# An antibody Fv against a Nocardiaceae N-acetyltransferase domain

A tryptophan in a helical stretch near the C-terminus is the most distinctive residue of this site, which also spans strands and loops. The target was an N-acetyltransferase domain-containing protein from Nocardiaceae, possibly a single domain of it. All structures and binding outcomes here are computed predictions, and none was checked by experiment.

Target sequence: MSTEVRLNTALERFEIHVDGAIAGYAEYQDTQSERAFVHTEIYPSYEGQGYGRDLLEAALNSTAADKLGALPMCPMVHHFIQTRPEYLVMVPHWARDSLNLPQ

Starting Fv: VH: EVQLVESGGALVQPGRSLRLSCAASGFTISNNVMHWVRQAPGKGLEWVSGILASLGVTGYADSVKGRFTISRDNAKNSLYLQVNSLRAEDTALYYCVKSFFRSKSPDDTEEDQEYWGQGTLVTVSS VL: DIVMTQFPLSLPVTPGEPASISCRSSQSLEGLNGNNKLDWYLQKPGQSPQLLIYLASNRASGVPDRFSGSGSGTDFTLKISRVEAEDVGVYYCMQSAGPTTFGQGTRLEIK

Co-folded model of the target and the binder:
């Protein structure tokens, strides 16, 4: 079993592929300073197998490497970030109250 | 050329309200993060509020939460700050500021530019 | 909140001599990629603030090379190698590692 997360710049999304088939994606919109994650989906047959975590770890690590902050506008990224301090630091402090995230 | 022109500052009594405006040109505010920063006379700088104009995400300093409301009109390329229940400590020059200073991607030059307007003065006095 | 403390608060200098301004934060300003989220601003008399240094050590576009920034973690320094008359004003450090806060300012004046 092989798992790969790819950046699809044309569709503005990160994709997770399992044995060569797309299993889910995380869509984004970039500003000058932040990547806003606006929609994330794991297809039903791939749910509950840790692929969501794999996708979001790779997406957020890639975003940090691009020197961008993160805005978790969709529920899956929001939940993922809430308890992970290593990724919470990517959320600009000015937006945290509006996003219901800890200061 | 990027320009930010603030207006709406006035001399008012405590408890009154004002609407501050910032007209932007040379860029599209809907693609940007915008902020208000204030400076009391003879004092330092204080961040007040910010907004991601495309998605409407807002933030406020604790000193103004519940009293101030940031907003924008993307069609007029303008930023606003509604300042209610004004107190003497809100007396300041209010600056409109474009974007945080950050690069976008590994391929871009790190020549991010931050722009400040000239400010609009709010004076709260009895 | 992260408290930013500047030293000195007042800095009289003779033109042509070096100047140094310190900024200390109550918490580390180091971000995820090792960048320190500290910026330096100059506010000249009667003007809006202008960015001098970003991410602790990078000069903003158009800033003379006599300005340099250094430091990491909690301790940061702005240096001017040879002060000129046009450098008069108030210098602020600003952090964005937490909710944005500014130092109290350092007033640089010509003796």
């Amino acid at each position: 079993m092989s798992t790969e997360v790819r950046l699809n710049t044309a569709l503005e999304r990160f994709e997770i592929h399992v044995d060569g088939a797309i299993a889910g994606y995380a869509e984004y919109q970039d500003t000058q300073s932040e990547r806003a994650f606006v929609h994330t989906e794991i297809y039903p047959s791939y749910e509950g197998q840790g692929y969501g975590r794999d996708l979001l770890e790779a997406a957020l690590n890639s975003t940090a490497a691009d020197k961008l902050g993160a805005l978790p506008m969709c529920p899956m990224v929001h939940h993922f970030i809430q308890t992970r301090p290593e990724y919470l630091v990517m959320v600009p402090h000015w937006a945290r109250d509006s996003l219901n995230l800890p200061q | 050329e990027v320009q930010l022109v603030e207006s709406g500052g006035a001399l008012v009594q405590p408890g009154r309200s004002l609407r501050l405006s910032c007209a932007a040109s040379g860029f599209t505010i809907s693609n940007n993060v915008m902020h208000w920063v204030r400076q009391a006379p003879g004092k330092g700088l204080e961040w007040v509020s910010g907004i991601l104009a495309s998605l409407g995400v807002t933030g406020y300093a604790d000193s103004v939460k519940g009293r101030f409301t940031i907003s924008r009109d993307n069609a007029k390329n303008s930023l606003y700050l509604q300042v209610n229940s004004l107190r003497a400590e809100d007396t300041a020059l209010y600056y409109c500021v474009k974007s945080f200073f950050r690069s976008k991607s590994p391929d871009d030059t790190e020549e991010d530019q931050e722009y400040w307007g000239q400010g609009t003065l709010v004076t709260v006095s009895s | 909140d992260i408290v930013m403390t500047q030293f000195p608060l007042s800095l009289p200098v003779t033109p042509g001599e070096p100047a140094s301004i310190s900024c200390r934060s109550s918490q580390s300003l180091e971000g995820l990629n090792g960048n320190n989220k500290l910026d330096w601003y100059l506010q000249k008399p009667g003007q809006s603030p202008q960015l001098l240094i970003y991410l602790a050590s990078n000069r903003a576009s158009g800033v003379p090379d006599r300005f340099s920034g250094s430091g990491s973690g909690t301790d940061f320094t702005l240096k001017i190698s040879r002060v000129e008359a046009e450098d008069v004003g108030v210098y602020y450090c600003m952090q964005s590692a937490g909710p944005t806060t500014f130092g109290q300012g350092t007033r640089l004046e010509i003796k």

Numbering is sequential along each chain, and binder residues are marked VH or VL. Each mutant was built on, and compared with, the working design, meaning the best up to that point. The starting Fv could not be placed reliably on the target.

## CDR-H2 and CDR-H3

VH L55F+F100H was a better predicted binder and became the working design. The Fv now had a defined position, with VH F55 in CDR-H2 lying against target Q29, A36 and M73, while VH H100 in CDR-H3 made no consistent contact. A flat aromatic ring plausibly suits this largely strand-built surface, but neither substitution was tested alone.

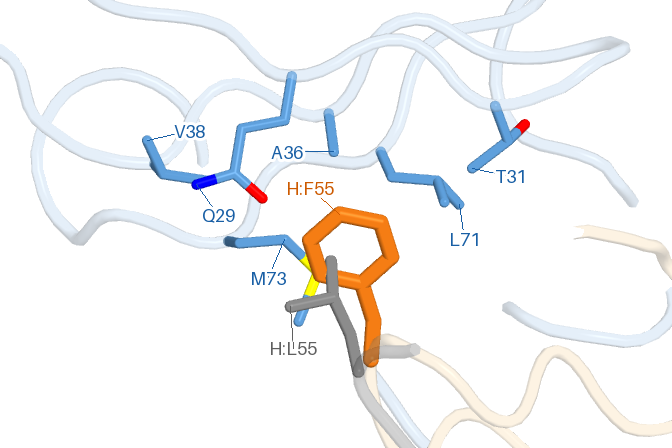
VH L55F beside target Q29, A36, V38 and M73, with the old side chain gray, the new one orange and target residues blue. Throughout, dashed lines are the polar contacts of just the one model drawn; the discussion ignores those that don't recur across predictions.

VH D108Y ranked about the same and was not kept. Neither aspartate nor tyrosine engaged the target steadily from this CDR-H3 position, which probably explains why losing a charge and adding a ring mattered so little.

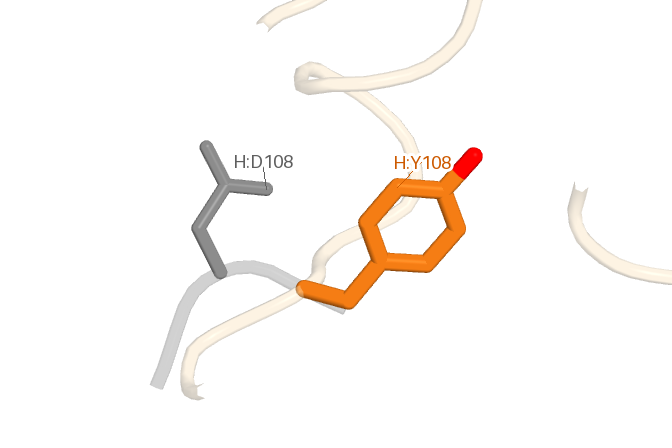
VH D108Y, with the old binder laid onto the new pose and no target residue close enough to draw.

VH L52P was predicted to bind far worse. The CDR-H2 leucine had rested against target T31 and W94, and with proline the binding mode became uncertain. Proline shortens the side chain and constrains the backbone, and either could have unsettled the loop.

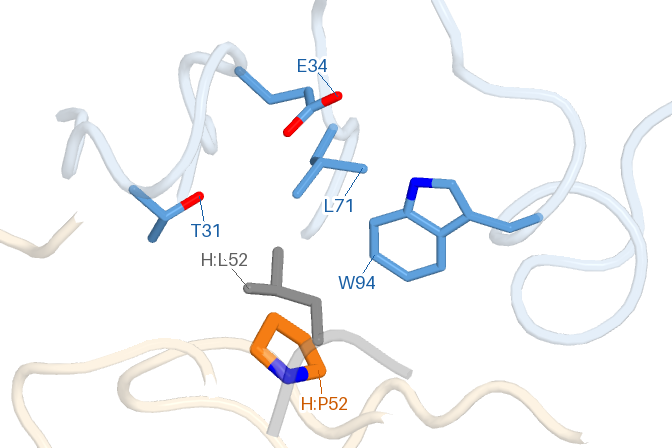
VH L52P near target T31, E34, L71 and W94.

VH V57A came out far behind in the prediction. Valine had reached from CDR-H2 to target M73, W94 and A95, whereas the alanine mutant had no dependable placement. A lone methyl group was probably too small for this hydrophobic patch.

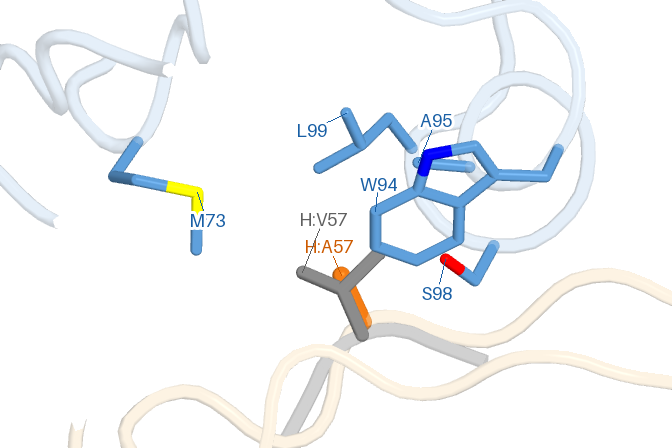
VH V57A with target M73, W94, A95 and L99.

VH F101P ranked higher and was carried forward. Both residues lay against target Q32, so the contacts do not explain the gain. Proline may have stiffened CDR-H3 in a useful shape.

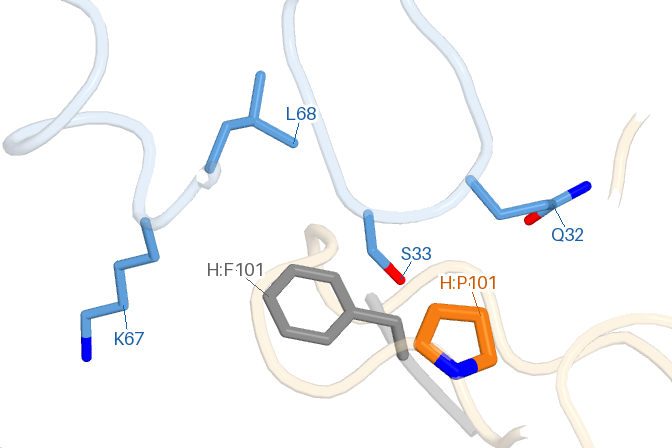
VH F101P near target Q32, S33, K67 and L68.

VH V57I was predicted to strengthen binding and joined the working design. Isoleucine kept valine's contacts with target W94 and A95, gave up M73, and reached L71 and L99. Together with the alanine result, this suggests that the patch rewards a branched aliphatic side chain long enough to meet those leucines.

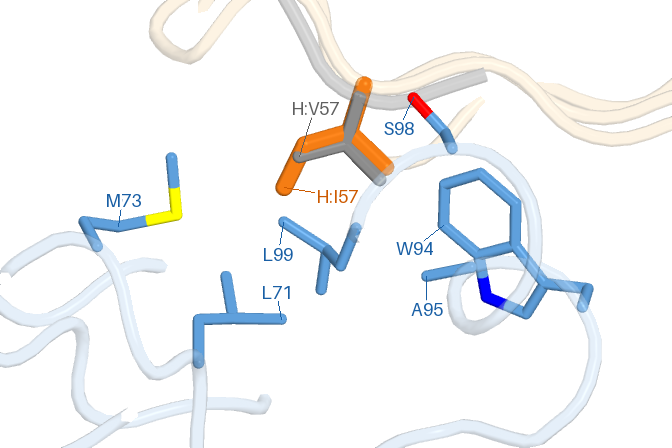
VH V57I among target L71, M73, W94, A95 and L99.

## CDR-L1 and the helix at target A64

VL N33A came out ahead in the prediction and was adopted. Asparagine had only grazed target A64, while alanine sat snugly against it, as might be expected of two small nonpolar side chains.

The wider interface shifted too. VH F55 picked up target V38, VH H100 formed a backbone hydrogen bond to target S33, and VH R102 made a backbone-to-backbone one with target Q32. Meanwhile VH L52 lost its contact with target W94, and VH S103 its contact with target K67. The benefit may therefore have come partly from reseating the Fv.

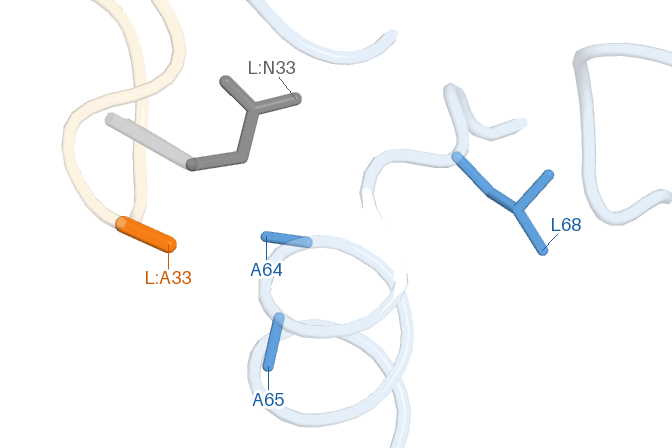
VL N33A beside target A64, A65 and L68.

## The loops around target W94

VH I51V+G59I was a far poorer predicted binder. Both original CDR-H2 residues had lightly brushed target W94, and the mutant could not be positioned with confidence. Replacing glycine with a branched residue may have crowded the tryptophan, though this pair alone could not show which substitution was responsible.

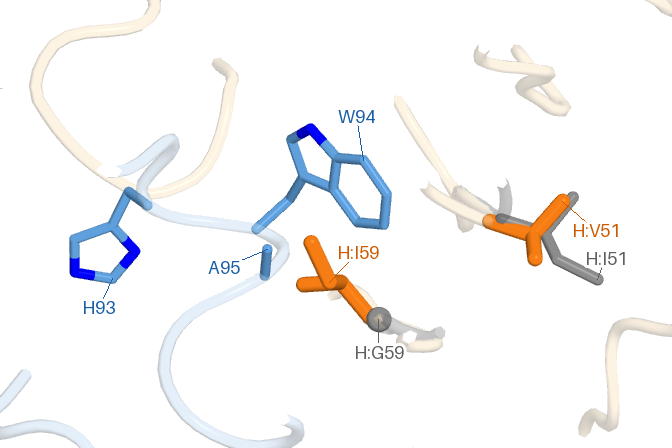
VH I51V+G59I, laid onto the earlier design's pose, near target H93, W94 and A95.

VH H100G + VL A97Y+T100I was predicted to bind better, and all three substitutions entered the working design. VH G100 retained the hydrogen bond to target S33, which uses the backbone and needs no side chain. In CDR-L3, VL A97 had skimmed target H93 and R96, whereas tyrosine leaned on target V89. VL T100 had lacked a regular partner, and isoleucine just reached target W94.

The hydrogen bond from VH R102 to target Q32 disappeared, as did a close approach between the like charges of VL K37 and target R96. Added hydrophobic contact and reduced repulsion could both have helped, but no single substitution can be credited.

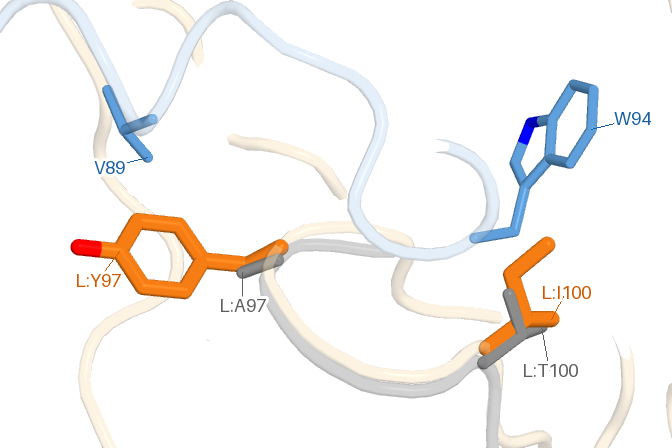
VL A97Y+T100I with target V89 and W94.

VH G59A ranked far lower. Alanine pressed on target W94 more fully than glycine had, and new contacts joined VH L52 to target W94 and VL L32 to target M90. However, VH H35 lost the tryptophan, VL Y97 lost target V89, and VL K37 lost its hydrogen bond to the V89 backbone. Even a methyl group here seems to have pushed the partners out of register.

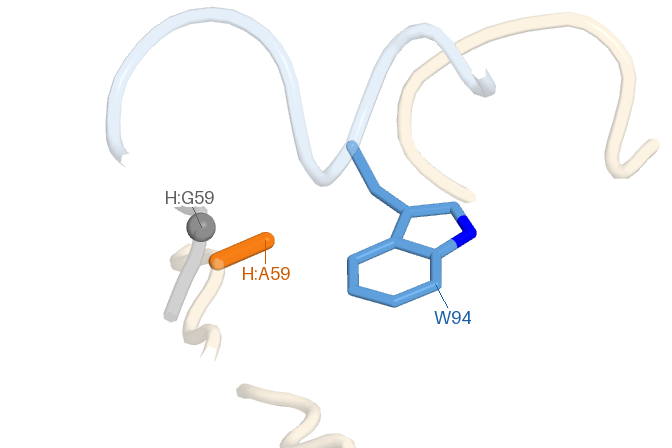
VH G59A next to target W94.

VH I57F+S99H+P101T was predicted to weaken binding sharply. VH F57 kept isoleucine's partners and added target M73 and S98. In CDR-H3, VH H99 hydrogen-bonded to target S33 where serine had only brushed Q32, and VH T101 stayed at the fringe of target Q32 and S33, as proline had. These richer contacts do not account for the drop. An oversized ring or the loss of proline's rigidity might, but the substitutions were not separated.

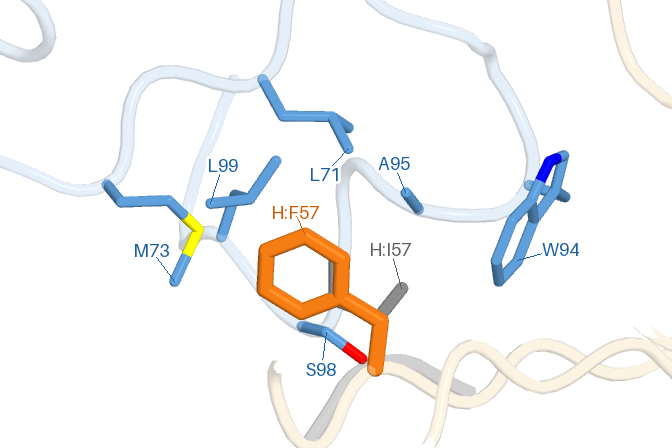
VH I57F among target L71, M73, W94, A95, S98 and L99.

VH I51F left the prediction essentially unchanged and was not retained. Phenylalanine, like isoleucine, had only marginal contact with target W94. This tolerance suggests that G59I caused the earlier pair's loss, although I51V was never tested alone.

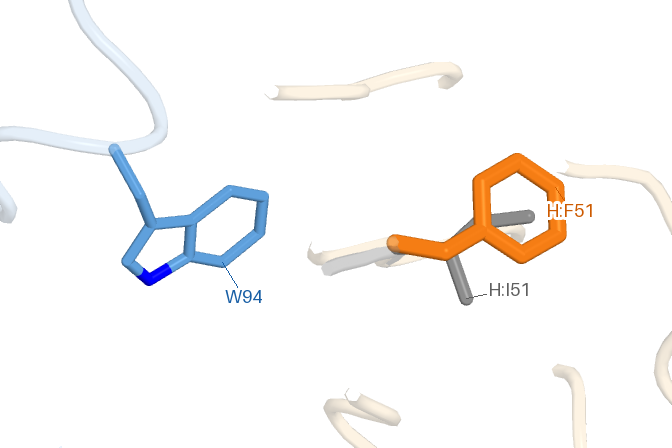
VH I51F near target W94.

## CDR-L1 and the far end of CDR-H2

VL L32Q was a poorer predicted binder. Leucine had nestled against target A64 and Y87. Glutamine kept A64 but exchanged Y87 for M90, while VL N35 gained contact with target K67. A polar amide was probably a worse match for these mostly nonpolar helix residues.

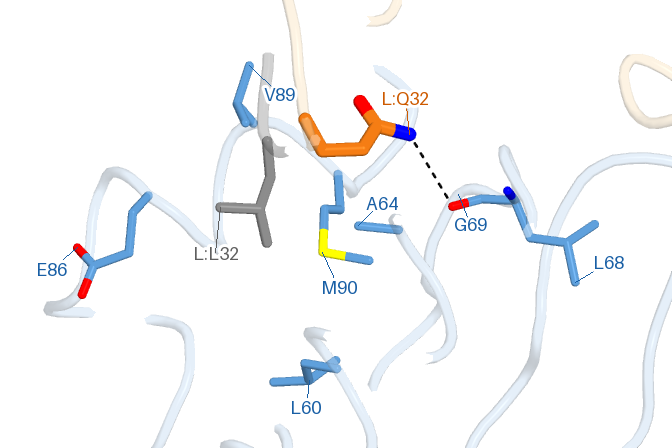
VL L32Q with target L60, A64, L68, V89 and M90.

VH G59F was predicted to bind far worse. Glycine's light touch on target W94 gave way to an unresolved binding mode. Since alanine had also fared badly, there was probably no room for a ring.

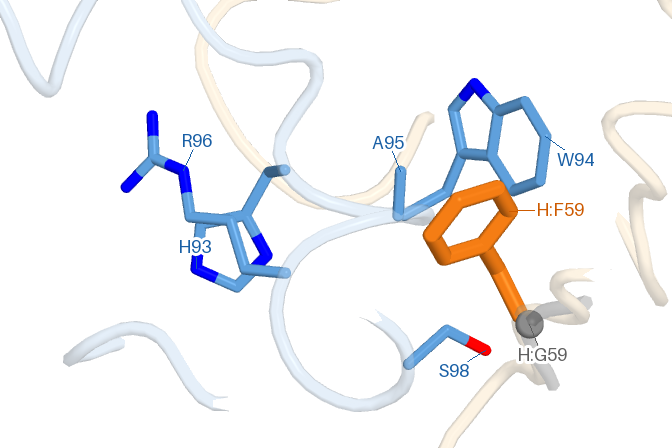
VH G59F, laid onto the earlier design's pose, near target H93, W94, A95 and R96.

VH T58V+G59L fell far behind in the prediction. VH T58 had made a backbone hydrogen bond to target S98, with VH G59 beside target W94, but the mutant had no trustworthy placement. Valine could in principle keep a backbone bond, so leucine is the likelier cause, given that every replacement of this glycine came with a large loss.

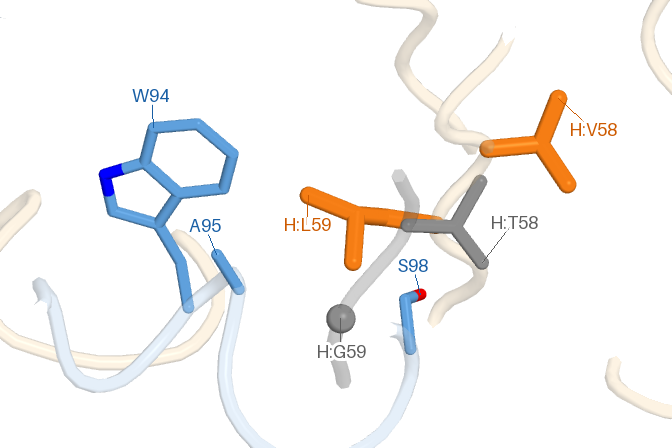
VH T58V+G59L near target W94, A95 and S98.

## The whole interface

The best design overall carried VH L55F+V57I+F100G+F101P and VL N33A+A97Y+T100I. It ranked far higher than the start, and its interface was predicted with confidence.

Final Fv: VH: EVQLVESGGALVQPGRSLRLSCAASGFTISNNVMHWVRQAPGKGLEWVSGILASFGITGYADSVKGRFTISRDNAKNSLYLQVNSLRAEDTALYYCVKSGPRSKSPDDTEEDQEYWGQGTLVTVSS VL: DIVMTQFPLSLPVTPGEPASISCRSSQSLEGLAGNNKLDWYLQKPGQSPQLLIYLASNRASGVPDRFSGSGSGTDFTLKISRVEAEDVGVYYCMQSYGPITFGQGTRLEIK

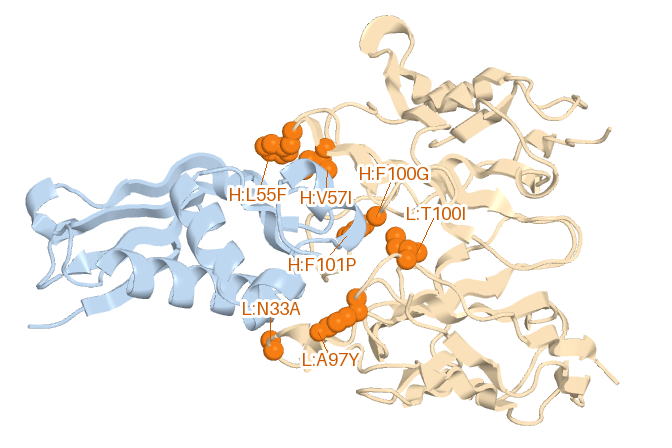
The final complex, with the target pale blue, the binder pale orange and side chains that differ from the start as orange spheres.

The predictions favor enclosing target W94 with VH V33, H35, W47 and I57 while leaving glycine at VH 59. They favor a branched aliphatic residue at VH 57, with isoleucine the best tried, to reach target L71 and L99. Leucine at VH 52 covers target T31, and an aromatic at VH 55 appears to suit target Q29, A36, V38 and M73. In CDR-H3, proline is preferred at VH 101, and glycine suffices at VH 100 for the backbone bond to target S33.

On the light chain, the predictions favor nonpolar residues facing target A64, namely leucine at VL 32 and alanine at VL 33, and are compatible with tyrosine at VL 97 against target V89. Modelled polar contacts complete the interface, including a salt bridge from VH K65 to target D97 and hydrogen bonds from VH T58 to target S98, VH D112 to target Q32, and VL K37 to the target V89 backbone.

The changes to avoid, on these predictions, are any side chain at VH 59, proline at VH 52, alanine at VH 57 and a polar amide at VL 32. Added bulk at VH 51 or VH 108 brought no predicted benefit.